# Reading a minibinder's interface with ADP-ribosyl-(dinitrogen reductase) hydrolase

Our target is ADP-ribosyl-(dinitrogen reductase) hydrolase from Pseudomonadota: MFISDDVLRKLKERHHVESHEVSECLNNREGKLLKDTRQQHCTVPETYWFIAQTKKARWLKVVLMFVDGDPHIKSAFEPNEEEFRIYRKYGE

Our starting design is an 85-residue minibinder: QSEKELKKKIPVGNKDELMFIFWLIFQLIKKNKKLAKKFKAESKKAIAEVNEGDDLEAIAEKYIKKFLNPKQAAEMRRKIKKISN

Let's get our bearings. The site centers on a target loop running from R29 to D36, with the nonpolar L33 and L34 amid charged neighbors. Around it lie the target's Y48 and F66, on strands, and its L26 and Y90, on helices. The binder meets this surface with helix 1, the loop that follows it, helix 2 and helix 5.

Every structure and outcome here is computed, and none has been measured. We compare each mutant with the parent, meaning the best design so far, and all mutations are in the binder.

## Helix 2 and the surface around target L33

We begin with D16A, which is predicted to be a strongly affinity-enhancing change. The original aspartate, on helix 2, hydrogen-bonds to target Y48 and lies against both that ring and target F66. It also sits near another negative charge, target E46. Alanine keeps only the packing against Y48, while binder V12 now reaches target L34 and binder E17 settles onto target L33. Plausibly, shedding a repelled charge in an aromatic setting is worth more than the hydrogen bond. This mutant becomes the parent.

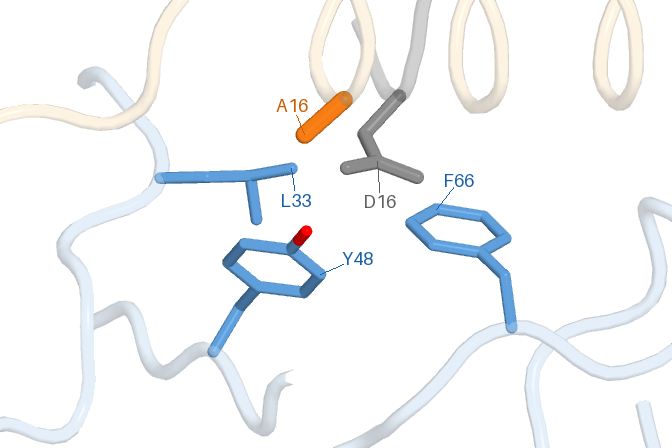
D16A, with the old side chain in gray, the new one in orange, and target L33, Y48 and F66 in blue. Only one of the repeated predictions is pictured each time, with dashes for its possible hydrogen bonds; only those that persist from model to model count as bonds in the text.

Next door is E17L, and its predicted affinity is severely compromised. The parent's glutamate forms a salt bridge with target R29, hydrogen-bonds to the backbone of target L33 and rests against that residue. Leucine can supply neither polar interaction. That is a likely explanation, but the mutant has no reliably modeled placement, so we cannot inspect its contacts.

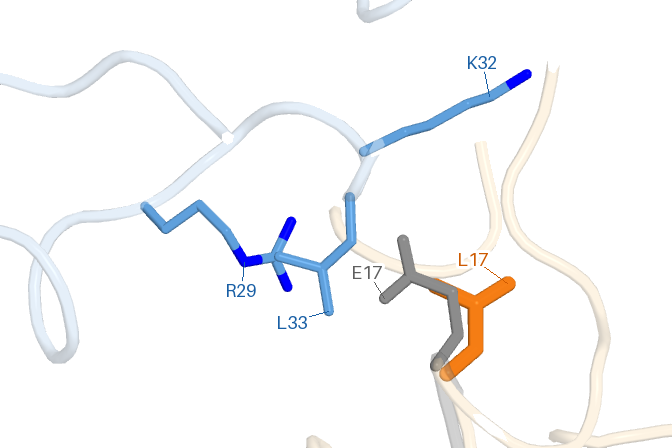
E17L beside target R29, K32 and L33.

After E17Y, the binder is expected to hold the target far more loosely than the parent does. Tyrosine can form hydrogen bonds, but it is bulky and has no negative charge to offer target R29. Again the binder's position is too uncertain to read, so we can only infer that a hydroxyl is a poor substitute for the carboxylate.

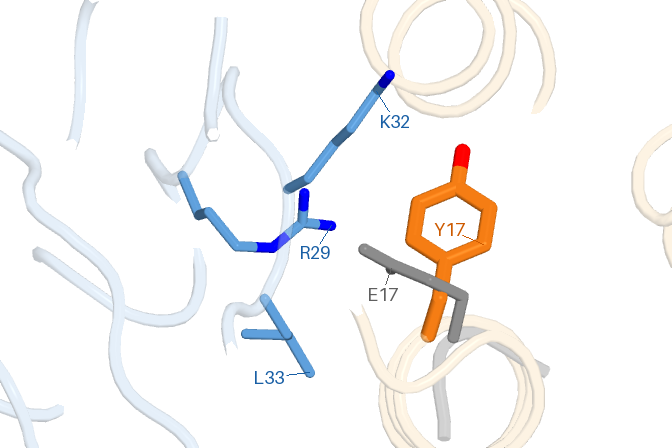
E17Y with target R29, K32 and L33.

The pair P11L+E17Y is predicted to reduce affinity sharply. This time we have contacts to look at. Y17 hydrogen-bonds to target R29 and leans on target K32, but the salt bridge and both interactions with target L33 are gone. In the binder's loop, L11 only grazes the target, much as proline does. Whatever leucine contributes, it does not rescue the tyrosine mutant.

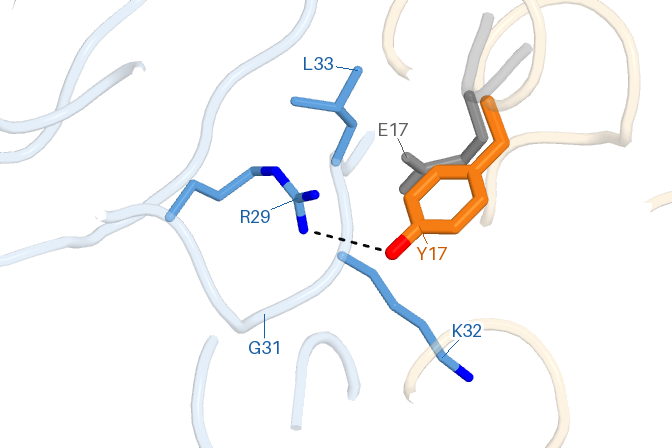
E17Y in the double mutant, among target R29, G31, K32 and L33.

For K4A+A16W, computed affinity falls far below the parent's. Position 4, on helix 1, makes no lasting contact with either side chain. W16 hydrogen-bonds to target Y48 and packs against it and target F66, while binder V12 loses target L34 and binder E17 loses its hold on target L33. The large indole may crowd this corner, although with two mutations we cannot assign the loss to one.

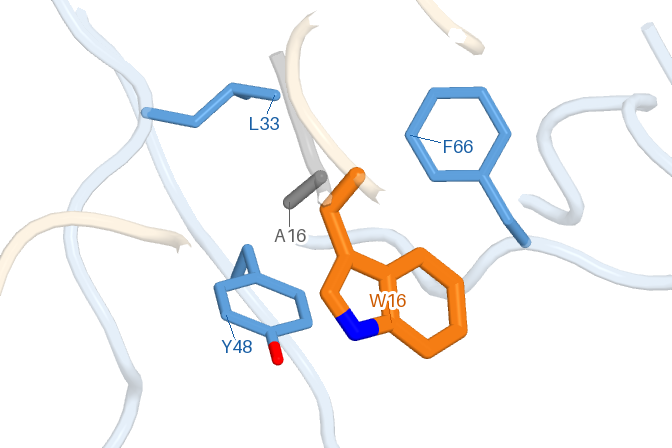
A16W near target L33, Y48 and F66.

With M19F, the modeled grip on the target is looser than the parent's. The methionine, one turn farther along helix 2, lies against target F66. Phenylalanine keeps that contact and adds target G69, and the binder's loop gains some packing too. These contacts don't explain the decline, and they remind us that touching more of the target need not help.

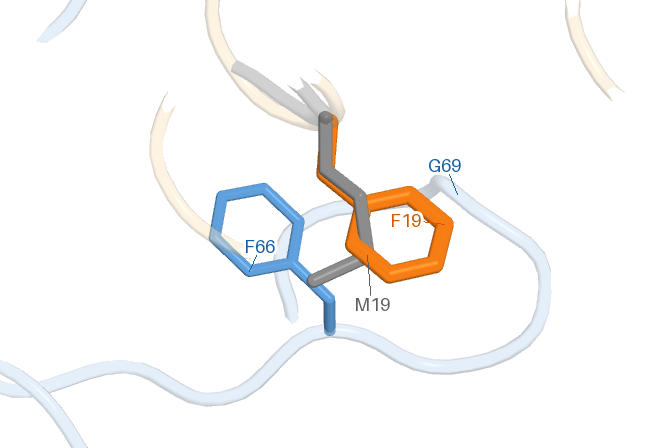
M19F opposite target F66 and G69.

E17D is predicted to be an affinity-reducing change. Aspartate keeps the negative charge but is one methylene shorter, and it maintains none of glutamate's contacts with target R29 or L33. Taking this together with leucine and tyrosine, we can infer that the position needs both the charge and the reach to deliver it. Our parent still carries D16A alone.

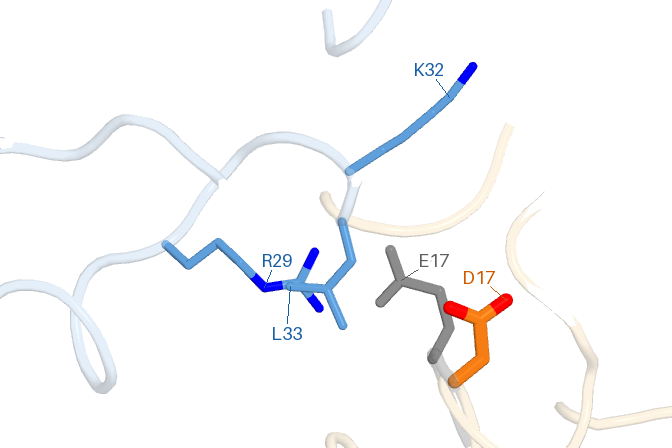
E17D alongside target R29, K32 and L33.

## The flanks on helices 1 and 5

Now take K9E+K82Q, where predicted affinity is essentially unaltered. On helix 1, K9 rests on target Y90. Glutamate keeps that contact, adds packing with target W49 and I86, and hydrogen-bonds to W49. On helix 5, Q82 stays against target E30 but gives up lysine's salt bridge. A gain could be cancelling a loss, or neither may matter much. We keep the parent.

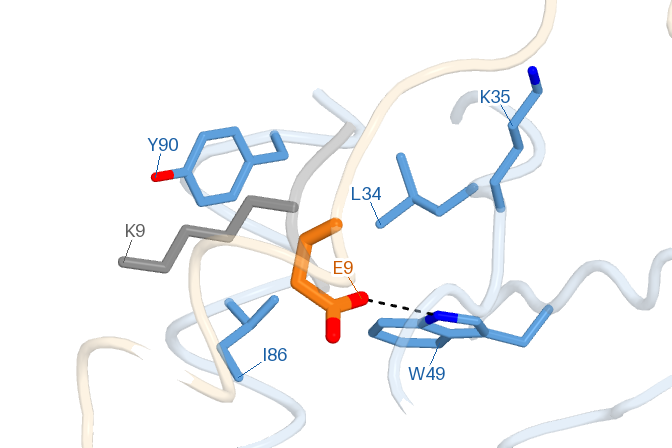
K9E with target W49, I86 and Y90 among the surrounding residues.

After K82T, the binder is expected to hold on about as tightly as the parent. Threonine also touches target E30 without forming a salt bridge, and here no second mutation complicates the reading. This ion pair seems to contribute little, perhaps because water competes well for both charges. The mutation is not carried forward.

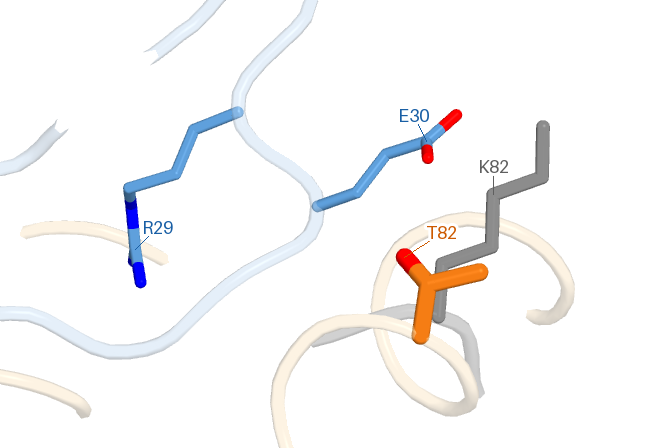
K82T next to target R29 and E30.

## The nonpolar face of helix 2

A16L comes out as an affinity-neutral change in the prediction. Leucine retains alanine's contact with target Y48 and extends to target F66. Meanwhile, binder V12 loses target L34, and binder E17 loses target L33. Notice that these same contacts disappear in K4A+A16W, so their loss alone is unlikely to explain that mutant's large drop. Position 16 appears to accept a nonpolar side chain of moderate size. Alanine stays.

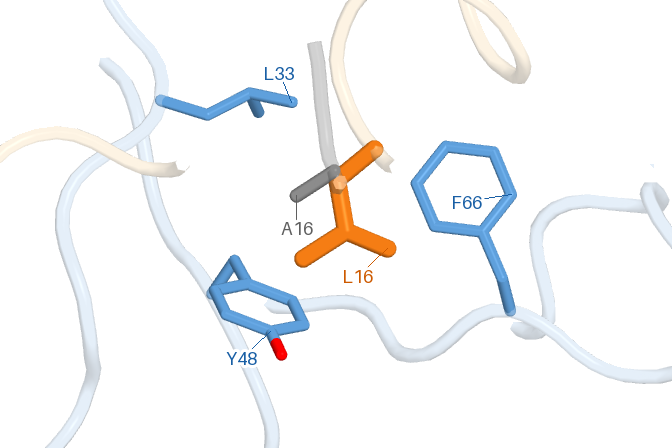
A16L beside target L33, Y48 and F66.

For K4N+F20Q, predicted affinity is heavily compromised. Position 4 again has no stable partner. F20, however, nestles among target L26, R29, L33 and F66, a setting well suited to an aromatic ring. Glutamine hydrogen-bonds to the backbone of L26 but packs only against R29. Binder E17 and I83 also lose packing, though binder L24 picks up target N27. Losing the ring is the likelier cause, but this pair does not isolate it.

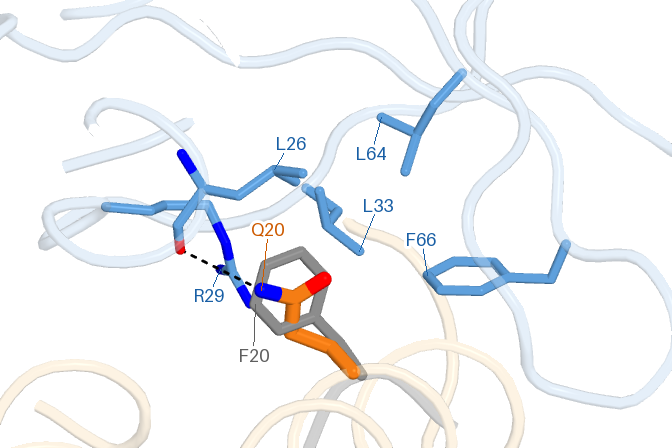
F20Q amid target L26, R29, L33, L64 and F66.

## The binder's loop

With P11W+K40N, the binder's modeled hold is about as firm as the parent's. Where proline just brushes target K35, tryptophan lies against target K32 and Y90 and hydrogen-bonds to the Y90 backbone. Nearby, binder I10 replaces binder K9 against that tyrosine. On helix 3, N40 loses lysine's glancing contact with target D68. All this rearrangement brings no clear net benefit, and neither mutation is kept.

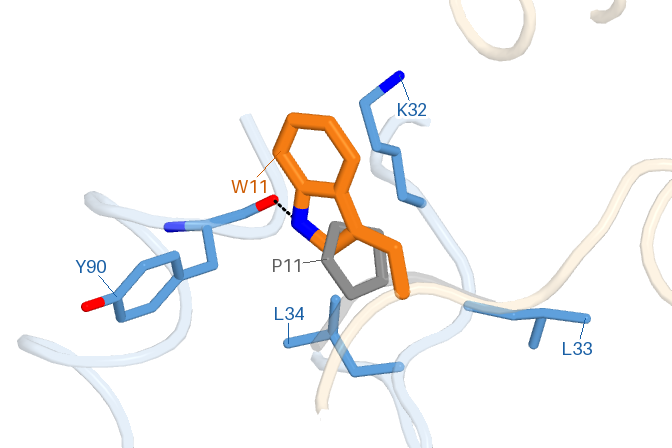
P11W with target K32, L33, L34 and Y90.

V12A is predicted to enhance affinity by a large margin. In the parent, valine packs against target L33, L34 and Y48. Alanine gives up L34, keeps the other two, and makes a backbone-to-backbone hydrogen bond with L33, one present in the starting design but missing from the parent. A smaller, unbranched side chain probably lets the two main chains sit together more comfortably. V12A joins D16A in the new parent.

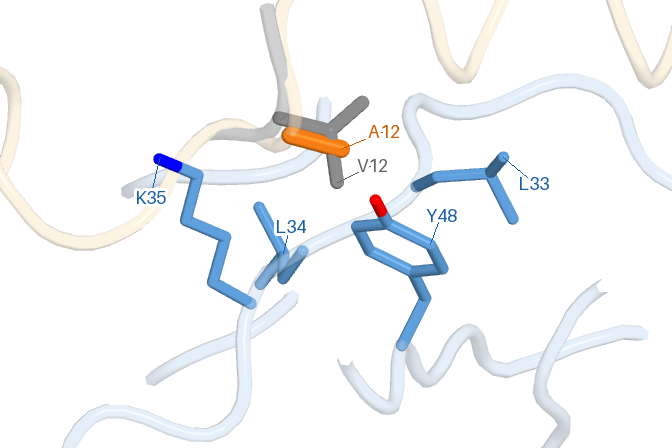
V12A against target L33, L34, K35 and Y48.

## The binder's terminal helices

For L6I, computed affinity is about unchanged. The leucine, on helix 1, touches target Y90, whereas isoleucine, which branches closer to the backbone, makes no persistent target contact. That piece of packing therefore looks dispensable, and the parent stays as it is.

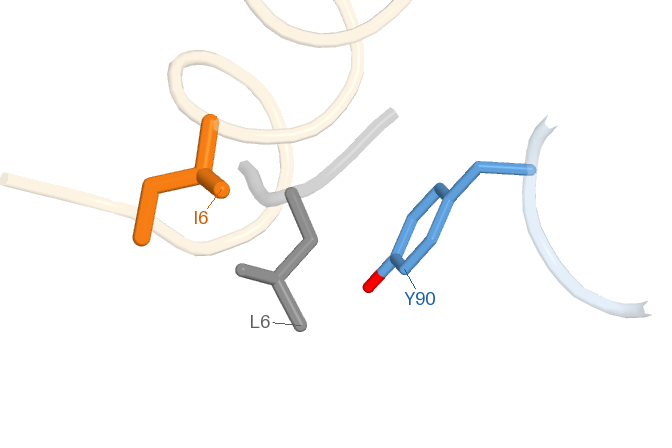
L6I near target Y90.

After I83M+S84L, the binder is predicted to hold the target more tightly than the parent does. Both positions lie at the end of helix 5. Methionine packs against target R29, as isoleucine does, and position 84 has no steady contact before or after, so the contacts leave the gain unexplained. Flexible methionine might fit the arginine better, or leucine might stabilize the helix, but we cannot separate them. Both go into the parent.

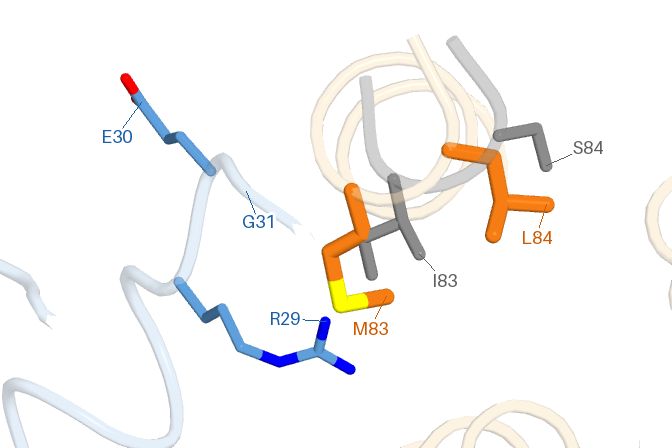
I83M+S84L beside target R29, E30 and G31.

Back on helix 1, K8R is modeled as an affinity-neutral mutation. Lysine only skims target K35, D36 and W49. With arginine, there is a hydrogen bond to W49, but it comes from the binder's backbone and so need not involve the new side chain's chemistry. We leave K8 in place.

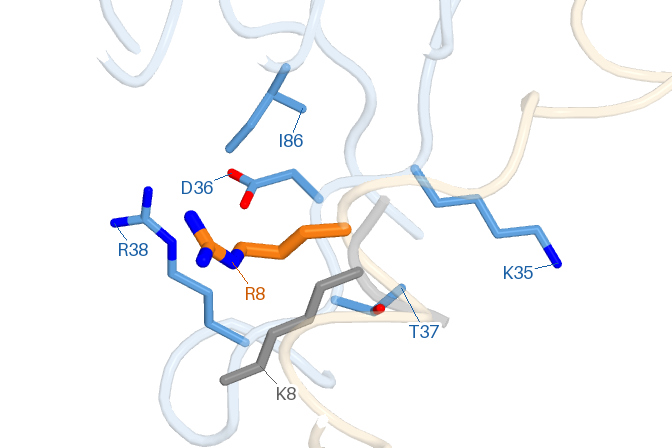
K8R with target K35, D36, T37, R38 and I86.

For K8S+K79S, expected affinity remains at about the parent's level. S8 also makes a backbone hydrogen bond to target W49, so that bond does not require arginine. On helix 5, K79 hydrogen-bonds to target N27 and to its backbone, and the much shorter serine loses both interactions. They appear expendable, at least in this pairing. Neither mutation is retained.

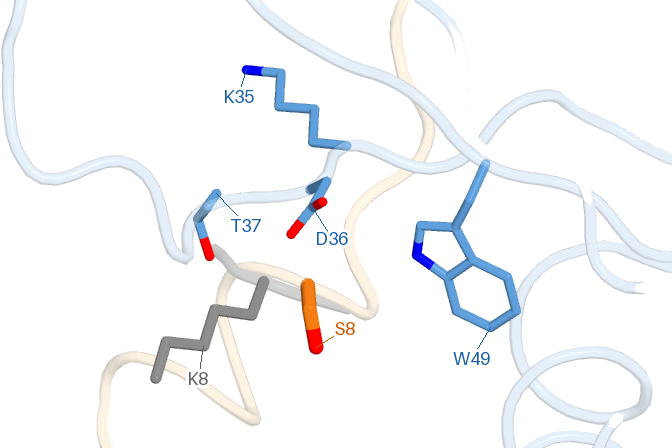
K8S near target K35, D36, T37 and W49.

## Helix 2 opposite target F66

With F20Q alone, the predicted hold is looser than the parent's. Glutamine hydrogen-bonds to target R29 and the backbone of target L26, and it still touches target F66. Gone is the ring's packing against target L26, R29 and L33, and the new polar bonds apparently cannot replace it. The drop is smaller than for K4N+F20Q, but the parent differs too, so we cannot attribute that difference to K4N. Phenylalanine stays.

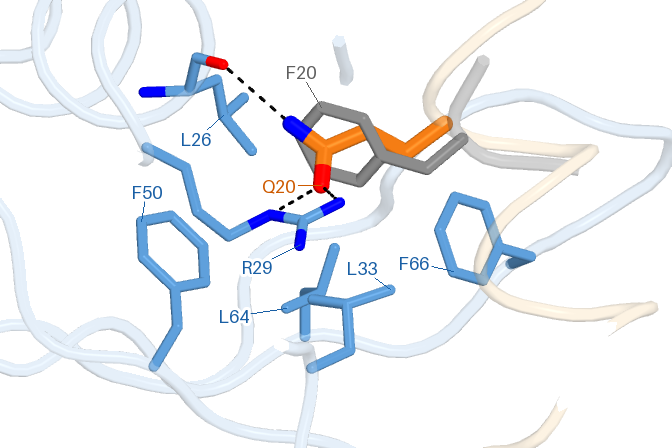
F20Q surrounded by target L26, R29, L33, F50, L64 and F66.

Its neighbor M19Q is predicted to be neutral for affinity. Glutamine lies against target F66 as methionine does, and elsewhere binder E3 gains a salt bridge with target K89. Recall that phenylalanine fares worse here, on an earlier parent. Position 19 may therefore depend more on a slim, flexible shape than on hydrophobicity. We keep methionine.

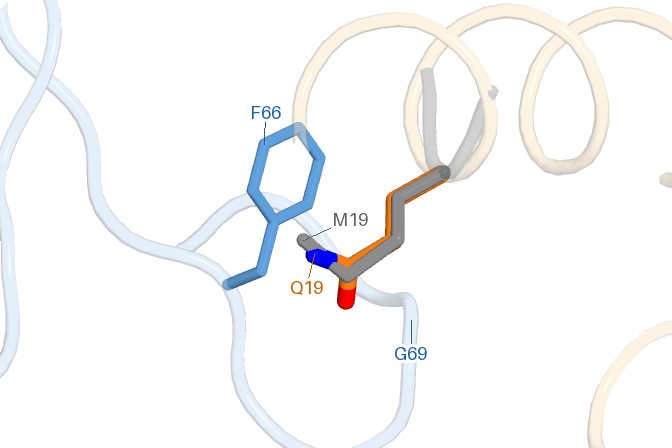
M19Q facing target F66 and G69.

## The interface as a whole

The best design overall carries V12A+D16A+I83M+S84L, and it is predicted to bind far better than the starting design.

Here is its sequence: QSEKELKKKIPAGNKAELMFIFWLIFQLIKKNKKLAKKFKAESKKAIAEVNEGDDLEAIAEKYIKKFLNPKQAAEMRRKIKKMLN

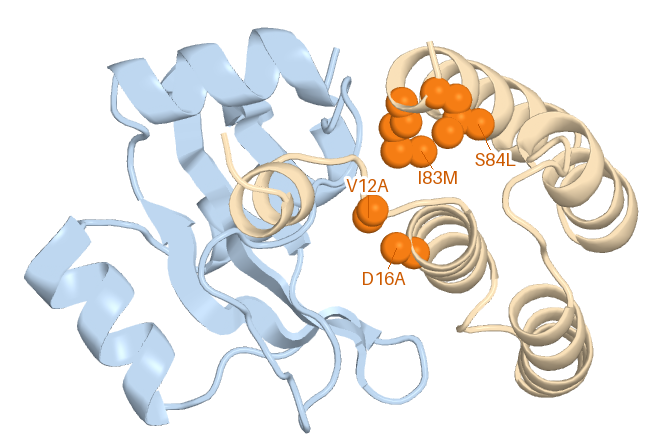
The whole final complex, with the target in pale blue, the binder in pale orange and the side chains of A12, A16, M83 and L84 as orange spheres.

So what does this target want from a binder? In this confidently modeled interface, the binder's loop pairs backbone to backbone with the target, I10 with target K35 and A12 with target L33. The predictions favor small alanine over valine at position 12. At position 16 they favor a small or medium nonpolar residue against target Y48, with no negative charge near target E46.

On the same helix, they favor glutamate at 17, long enough to engage both target R29 and the L33 backbone, and phenylalanine at 20, spanning target L26, L33 and F66. Position 19 accepts flexible methionine or glutamine. Binder W23 also lies against target M1, L26 and P71, though no mutant tests it. On helix 5, M83 and L84 are favored as a pair, while the flanking positions 6, 8 and 82 tolerate the substitutions tried.

The predictions argue against shortening or neutralizing E17, replacing F20 with polar glutamine, and putting phenylalanine at 19 or, less certainly, tryptophan at 16. Extra contacts alone are a poor guide here. What the predictions favor is matching size and charge to the surface around target R29, L33 and Y48.